# Reshaping a minibinder for the helical surface of ZapA

The surface this binder covers is mostly helix: a long stretch of leucines, isoleucines and valines, with exposed aromatic rings, a short loop and a few charged side chains. It belongs to cell division protein ZapA from a Blastocatellia bacterium.

Target sequence: MRDPERPTELAEHLLSLAWSQAREVTDFEHVGRVLGNICLGLINISVGLRATYIEVEQLEYTINTLRQRIEKLETAARFQSVGPK

Starting minibinder, 94 residues: DEDDEELREYLKDALKKLKEKFKDSPTLKELFDIFIEALEALDQDEEEALISFVKIYKDAVDFKENNPDLDPQLRRALDILINAMERYIESKLD

Folding the sequences together gives this model.
């Protein structure tokens, strides 16, 4: 519409429309219309997946950084033990 | 009409760009190729397009069978394509 709230909501609308149209496909023009709506929906889903994929990559970098920091702290703790050992 | 052809070209270009952005996913690349081929078939004569749609239908069914963990929304898009292809192909067979 004018300004879809999210790609996922637009995708749901487009796929619902395409589903309804697909049940009545009888000619080449109808195939074209259904396919157009499916592909618009697919593009919107994929944009959302891409955005999520970027967020997951950022989280993975953060997790790996934390893992490395924990490993360094554990190593330091082994070498910095105090008292008679 | 003319807007439909312009939309088809936009959609093909957009799907090709998405295919590149997801090049690390063979599954998504194949999915996008199925839809790109379907859009390209619409540029053919109806008789040639029918032959292409039969191949696309088979490829889409095989792809769905080979990818049971496909994202639910992507699977729904694929199901709609399969159903549309099946209905059209049946309408053209005696």
């Amino acid at each position: 519409m004018r300004d879809p709230e999210r790609p996922t909501e637009l995708a749901e609308h487009l796929l619902s429309l395409a589903w309804s149209q697909a049940r009545e496909v009888t000619d080449f023009e109808h195939v074209g219309r259904v396919l157009g709506n499916i592909c618009l929906g697919l593009i919107n889903i994929s944009v959302g997946l891409r955005a999520t994929y970027i967020e997951v990559e950022q989280l993975e970098y953060t997790i790996n950084t934390l893992r490395q920091r924990i490993e360094k702290l554990e190593t330091a703790a082994r070498f910095q033990s105090v008292g008679p050992k | 009409d003319e807007d439909d052809e312009e939309l088809r070209e936009y959609l093909k270009d957009a799907l090709k760009k998405l295919k590149e952005k997801f090049k690390d996913s063979p599954t998504l690349k194949e999915l996008f190729d199925i839809f790109i081929e379907a859009l390209e078939a619409l540029d053919q004569d109806e008789e040639e397009a029918l032959i292409s749609f039969v191949k696309i239908y088979k490829d889409a069914v095989d792809f769905k069978e080979n990818n049971p963990d496909l994202d639910p929304q992507l699977r729904r898009a694929l199901d709609i394509l399969i159903n549309a292809m099946e209905r059209y192909i049946e309408s053209k067979l005696d």

Binder helices 1 and 2 lie along the target from F28 to R50, helix 3 meets target F28 and V31, and helix 4 reaches across to target L15 and W19. Every structure and binding effect described here is computed rather than measured. Each mutant is built on the current lead, the best design so far.

## 1. A84->R

Binder A84, on helix 4, only grazes target A22, V25 and V34. The predicted call on A84->R: it reduces binding. The mutant cannot be placed reliably on the target, perhaps because a long, charged side chain suits these nonpolar neighbors poorly. The starting design remains the lead.

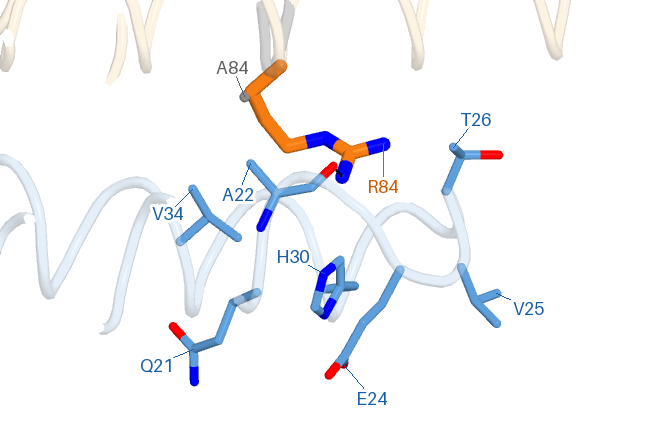
A84->R near target A22, V25 and V34, with the old side chain in gray, the new one in orange and target residues in blue. Here and below, any dashes link polar atoms that lie close in one sampled model; only those that persist from model to model count as bonds in the text.

## 2. I80->Y

One turn away, binder I80 rests against target L15, A18, W19 and I38. With the current lead as the baseline, I80->Y leaves predicted affinity about level. Tyrosine keeps those partners except A18, while contacts elsewhere come and go. The patch seems to accept a ring without rewarding it, so I80 stays.

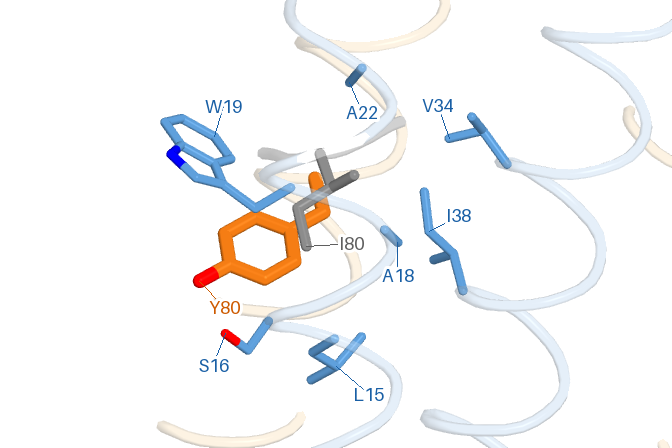
I80->Y beside target L15, A18, W19 and I38.

## 3. R76->Y

Binder R76, also on helix 4, leans on target L15. Following R76->Y, modelled binding is essentially unaltered. The ring touches both L15 and W19 of the target, but that extra contact apparently adds little. The mutation is set aside.

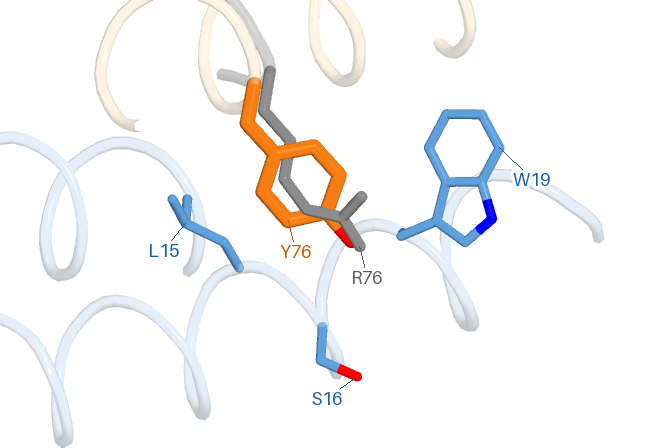
R76->Y with target L15, S16 and W19.

## 4. L15->S/F22->G/R76->F/A77->I

On helix 1, binder L15 contacts target C39, L42 and I43, and binder F22 covers target S46, L49 and R50. On helix 4, R76 and A77 both meet target L15. Against ZapA, this mutant is predicted to perform worse than the current lead and is dropped.

No dependable bound arrangement emerges. Stripping large hydrophobic side chains from helix 1 is a plausible cause, especially as glycine destabilizes helices, but the four mutations cannot be separated.

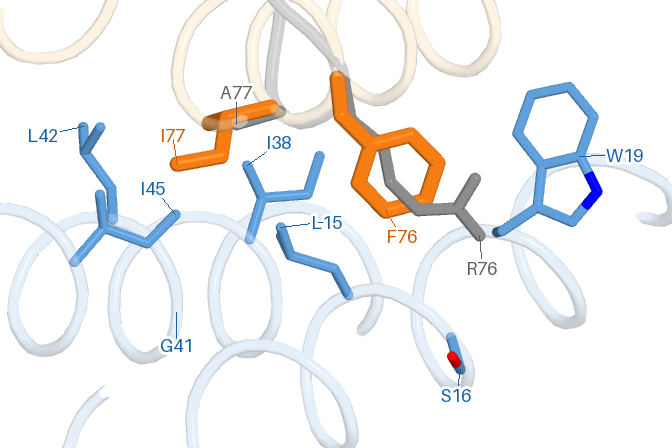
A77->I and R76->F, laid onto the earlier design's pose, near target L15, W19 and L42.

## 5. F35->N/I80->V

Let's talk about F35->N/I80->V. Binder F35, on helix 2, lies against target L35, I38, C39 and L42, while binder I80 meets target L15, A18, W19 and I38. The pair is predicted to help binding and becomes the current lead.

Both new residues touch less: N35 keeps target C39 and L42, and V80 keeps target A18, W19 and I38. Elsewhere, binder L31 gains target L42 and binder F53 gains target L35, though binder D4 nears the like-charged target E29. Smaller side chains may let the helices settle differently, but neither mutation can be credited alone.

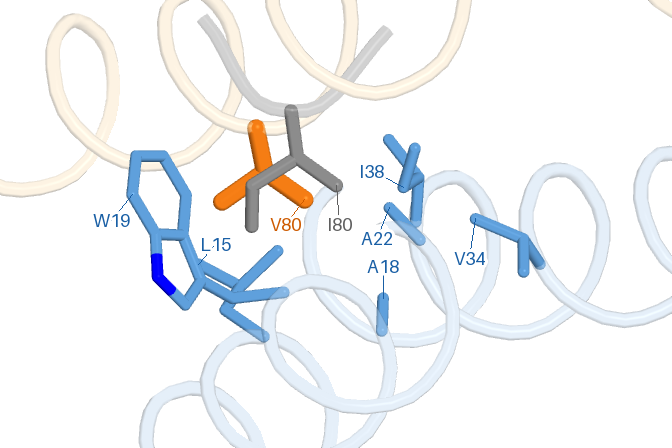
I80->V among target L15, A18, W19 and I38.

## 6. L39->K/L74->K

Binder L39 on helix 2 touches target C39, and binder L74 on helix 4 touches target I45 and L49. In comparison to the current lead, the double mutant shows a large loss of predicted affinity and is discarded. Its position on the target is unresolved. Burying charged lysines against these nonpolar partners is probably costly, though either could be mainly responsible.

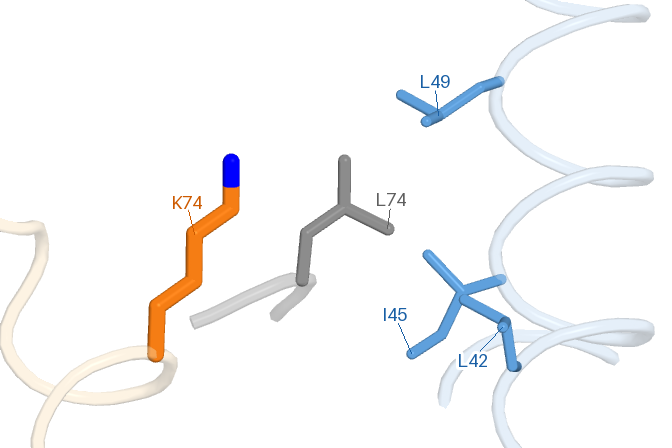
L74->K, superimposed on the earlier design's pose, with target L42, I45 and L49.

## 7. L42->I

Binder L42, on helix 2, sits against target F28, G32 and L35. The computed verdict on L42->I: no real effect on binding. Isoleucine keeps these partners and adds target V31, apparently doing much the same hydrophobic job. Leucine stays.

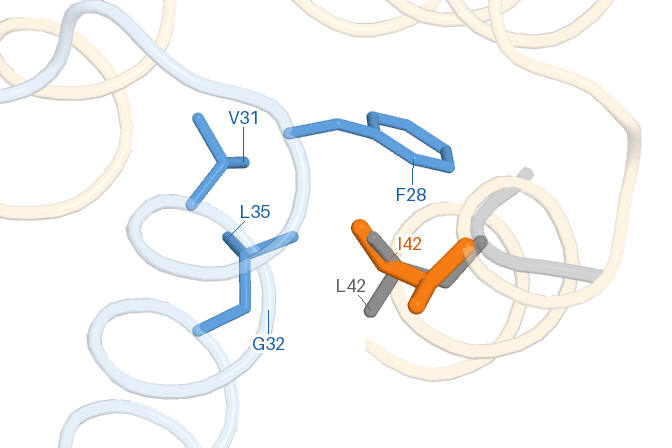
L42->I facing target F28, V31, G32 and L35.

## 8. F22->L

Binder F22 now spans target S46, L49, R50 and Y53. Taking the current lead as the baseline, F22->L holds predicted affinity about steady. Leucine merely brushes target S46, and other contacts shift, with binder L39 and A77 gaining target L35 and L42, respectively. Those gains may compensate, or the ring may contribute little. F22 is retained.

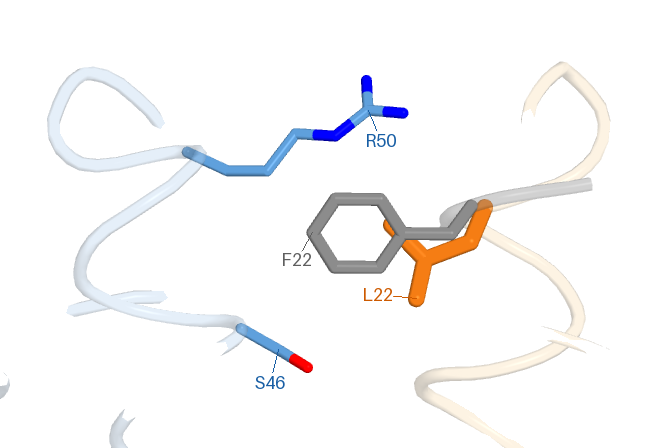
F22->L near target S46 and R50, with the old binder laid onto the new pose.

## 9. A84->L

Binder A84 sits just within reach of target A22, V25, V34 and I38. Following A84->L, predicted binding is enhanced, and this mutant becomes the current lead.

Leucine nestles against all of those residues, plus target V31 and L35. It likely fills a hydrophobic hollow that alanine leaves mostly empty. Since arginine fares worse here, the added bulk evidently needs to be nonpolar.

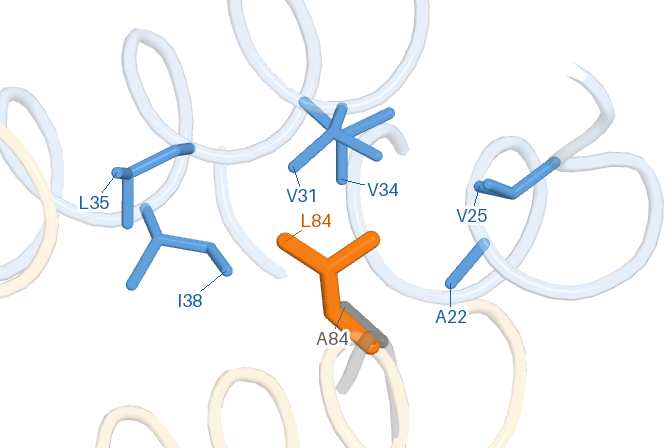
A84->L among target A22, V25, V31, V34, L35 and I38.

## 10. N35->K

Binder N35 contacts target C39 and L42. Against ZapA, the N35->K mutant is expected to perform worse than the current lead. Lysine trades target C39 for I38, and binder L31 loses target L42. This nonpolar stretch may tolerate a small, neutral amide more readily than a long, charged chain. N35 stays.

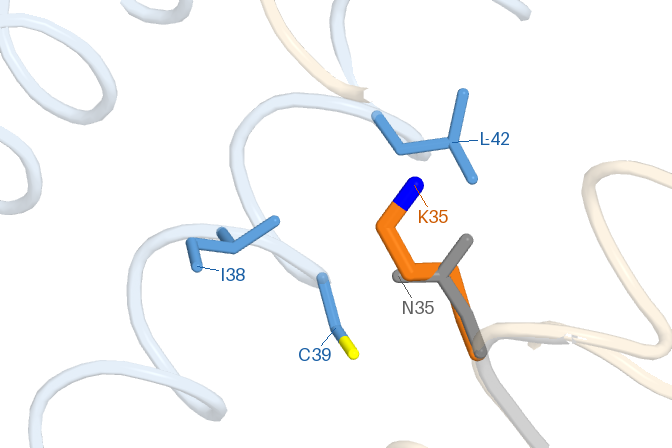
N35->K by target I38, C39 and L42, with the old binder overlaid on the new pose.

## 11. R76->Y/V80->I/L81->F/R87->P

Consider four mutations on helix 4. Binder R76 forms a salt bridge with target E12, hydrogen-bonds to S16 and touches L15. Binder V80 covers the patch around target W19, binder L81 meets target I38, and binder R87 lies against the like-charged target R23. The combination hurts predicted binding and is not kept.

Y76 exchanges its polar links for target W19, I80 keeps valine's partners, and F81 shifts to target L35. P87 makes no lasting contact, and binder L84 loses target I38. Proline may distort the helix, or phenylalanine may crowd L84, but neither is tested alone.

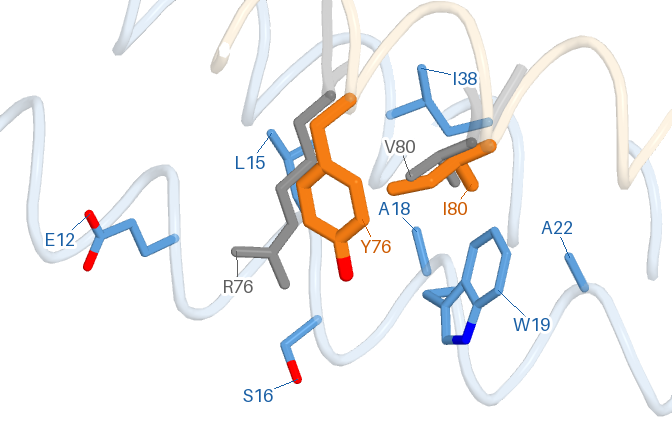
V80->I and R76->Y with target E12, L15, S16, W19 and I38.

## 12. L42->Q/Q73->V/R76->K/Y88->H

Binder L42 touches target F28, G32 and L35. On helix 4, Q73 and R76 make polar links to target E12, and binder Y88 covers target V25, D27, F28 and V31. Compared with the current lead, this mutant shows a loss of computed affinity and is dropped.

Q42 lets go of target L35, V73 and K76 lack the polar links to target E12, and H88 retains only target V31. Binder L84 also loses target I38. Thinner coverage of the target's loop is one plausible cause among several.

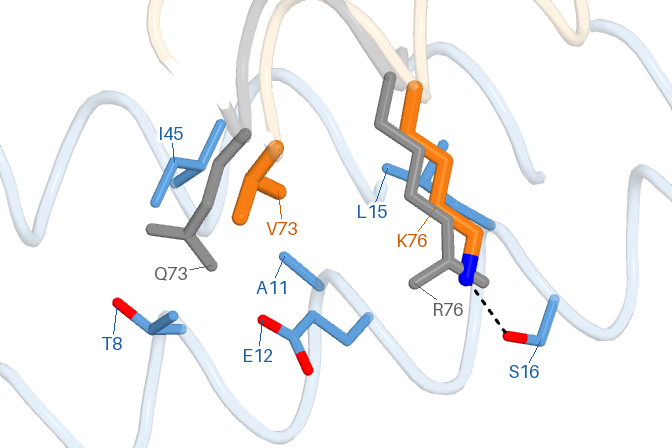
Q73->V and R76->K near target E12, L15, S16 and I45.

## 13. L42->A/I51->K

Binder L42 rests on target F28, G32 and L35, whereas I51 on binder helix 3 has no consistent target partner. The predicted call for this pair: binding is about the same. Alanine only skims leucine's partners, K51 stays out of contact, and binder Y88 loses target D27. A large side chain at binder position 42 seems dispensable, but the lead is unchanged.

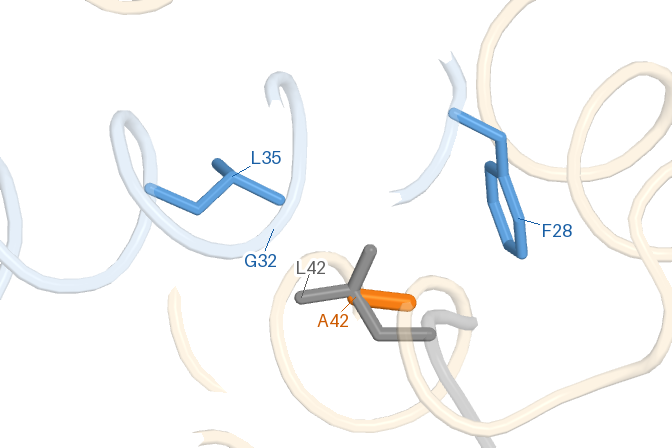
L42->A beside target F28, G32 and L35, with the old binder placed on the new pose.

## 14. Q73->R/R87->K

Binder Q73 touches target T8 and I45 and hydrogen-bonds to E12, while binder R87 abuts target R23. Relative to the current lead, the pair keeps modelled affinity at baseline and is not adopted.

R73 retains only target I45, K87 moves to target A22, and binder R76 loses its salt bridge to target E12. Relief of charge repulsion might offset the lost polar links, or none of them may matter much.

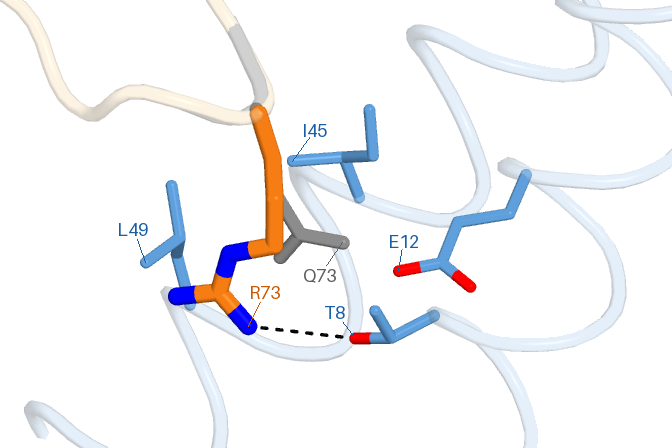
Q73->R with target T8, E12, I45 and L49.

## 15. L11->A/F32->V/L39->M/S91->N

Binder L11 on helix 1 covers target G36, C39 and L40. On helix 2, F32 meets target L42 and S46, and L39 meets target L35 and C39. Binder S91, on helix 4, grazes target V25. Following these mutations, predicted binding is reduced, so none is kept.

A11 and V32 hardly reach the target, M39 preserves leucine's contacts, and N91 remains peripheral. Lost packing at binder positions 11 and 32 is the likeliest explanation, though it is not isolated.

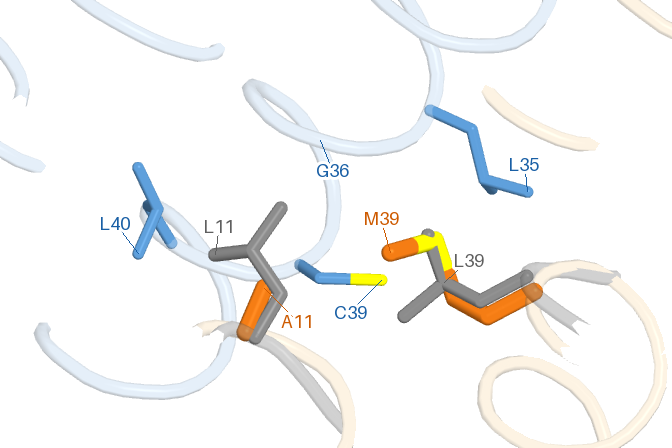
L11->A and L39->M near target L35, G36, C39 and L40, with the old binder laid onto the new pose.

## 16. Q73->R/L74->M

Binder Q73 contacts target T8, E12 and I45, and its neighbor L74 contacts target I45 and L49. Against ZapA, the mutant is predicted to perform on par with the current lead, which stays.

R73 keeps only target I45. M74 adds target L42 and S46, while binder L15 loses target L42. Methionine seems an adequate hydrophobic substitute that mostly redistributes the packing.

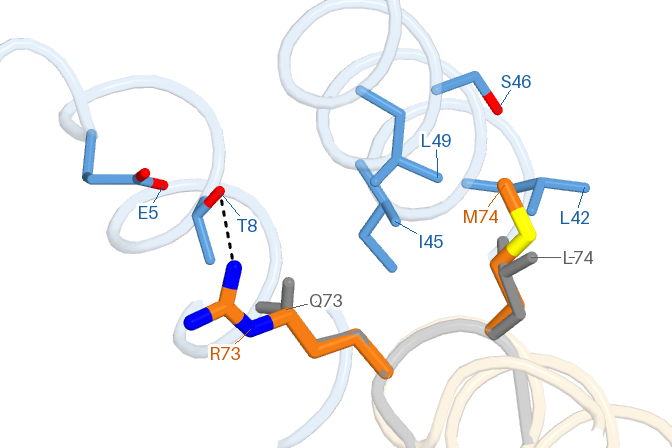
L74->M and Q73->R by target L42, I45, S46 and L49, with the old binder overlaid on the new pose.

## 17. F53->Y/Q73->R

Let's turn to binder F53 on helix 3, which touches target F28 and V31, and binder Q73, with its hydrogen bond to target E12. Mutating both doesn't appreciably change predicted binding, and the lead stands.

Y53 keeps the same partners, suggesting that either ring serves. R73 hydrogen-bonds to target T8 instead, and binder R76 loses its salt bridge.

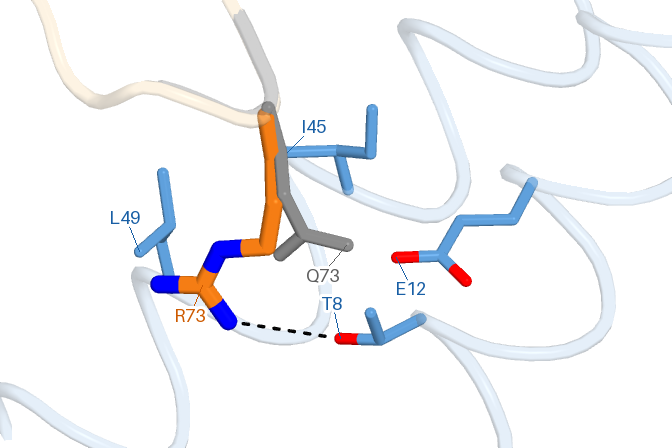
Q73->R alongside target T8, E12, I45 and L49.

## 18. F22->W/Q73->H

In the current lead, binder F22 lies on target L49 and R50, and binder Q73 meets target T8, E12 and I45. By comparison, the binder carrying F22->W/Q73->H shows no clear change in expected affinity and is set aside.

Both replacements keep their predecessors' partners, including the hydrogen bond to target E12, which may explain the tie. Binder R76 again loses its salt bridge without evident cost.

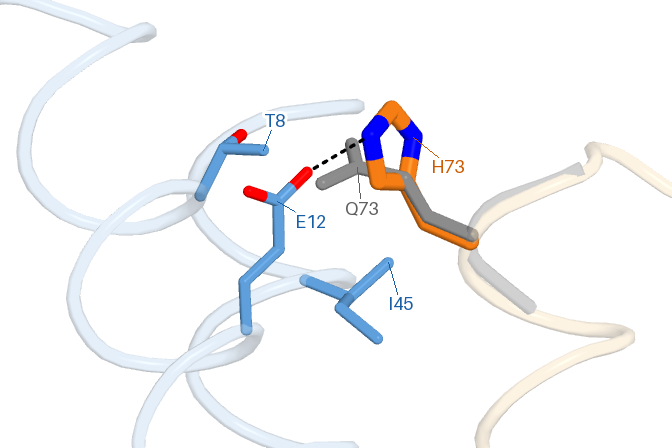
Q73->H with target T8, E12 and I45.

## 19. K21->E/F32->Y/Q73->R/R87->K

Binder K21, on helix 1, sits against target R50, and binder R87 against target R23, both pairings of positive charges. Binder F32 touches target L42 and S46, and binder Q73 hydrogen-bonds to target E12. The predicted call: this combination enhances binding, and it becomes the current lead.

E21 forms a salt bridge with target R50, and Y32 keeps target L42 while hydrogen-bonding to S46. R73 touches only target I45, and K87 has little contact. Because Q73->R/R87->K is neutral in mutant 14, the gain probably comes from the charge reversal, the new hydroxyl or both.

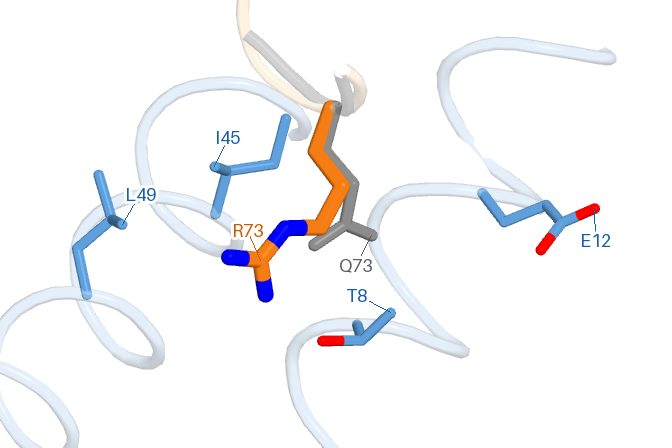
Q73->R near target T8, E12, I45 and L49.

## What ZapA wants from a binder

Mutant 19 is the best design overall, with predicted binding far better than the start. It carries K21->E/F32->Y/F35->N/Q73->R/I80->V/A84->L/R87->K.

Final sequence: DEDDEELREYLKDALKKLKEEFKDSPTLKELYDINIEALEALDQDEEEALISFVKIYKDAVDFKENNPDLDPRLRRALDVLINLMEKYIESKLD

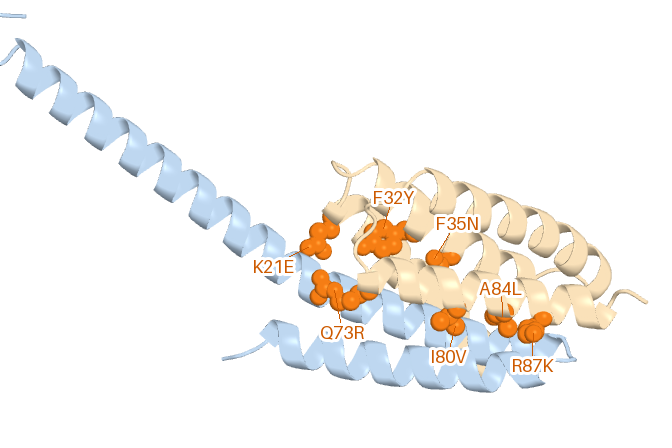
The whole final complex, with the target in pale blue, the binder in pale orange and side chains that differ from the start as orange spheres.

The predictions favor a broad hydrophobic face. Binder L11, L15, L18 and L39 follow the target helix around C39 and I43, binder L74 covers target I45 and L49, binder V80 meets target W19, and binder Y88 lies over the target's loop. The clearest single preference is leucine at binder position 84, in the hollow around target V31 and V34. Support for the others rests on contacts and combined mutations.

Polar groups appear to be favored where they match a partner: glutamate at binder position 21 opposite target R50, and tyrosine at 32 beside target S46, although these two are only tested together. Smaller, neutral residues at binder positions 35 and 80 are likewise favored as a pair. Binder positions 22, 42, 53, 73 and 76 accept some substitutions with little predicted effect.

The predictions disfavor positive charge against the nonpolar surface, as at binder positions 35 and 84 and the 39/74 pair. More tentatively, they argue against shrinking several hydrophobic contacts at once or putting proline in helix 4.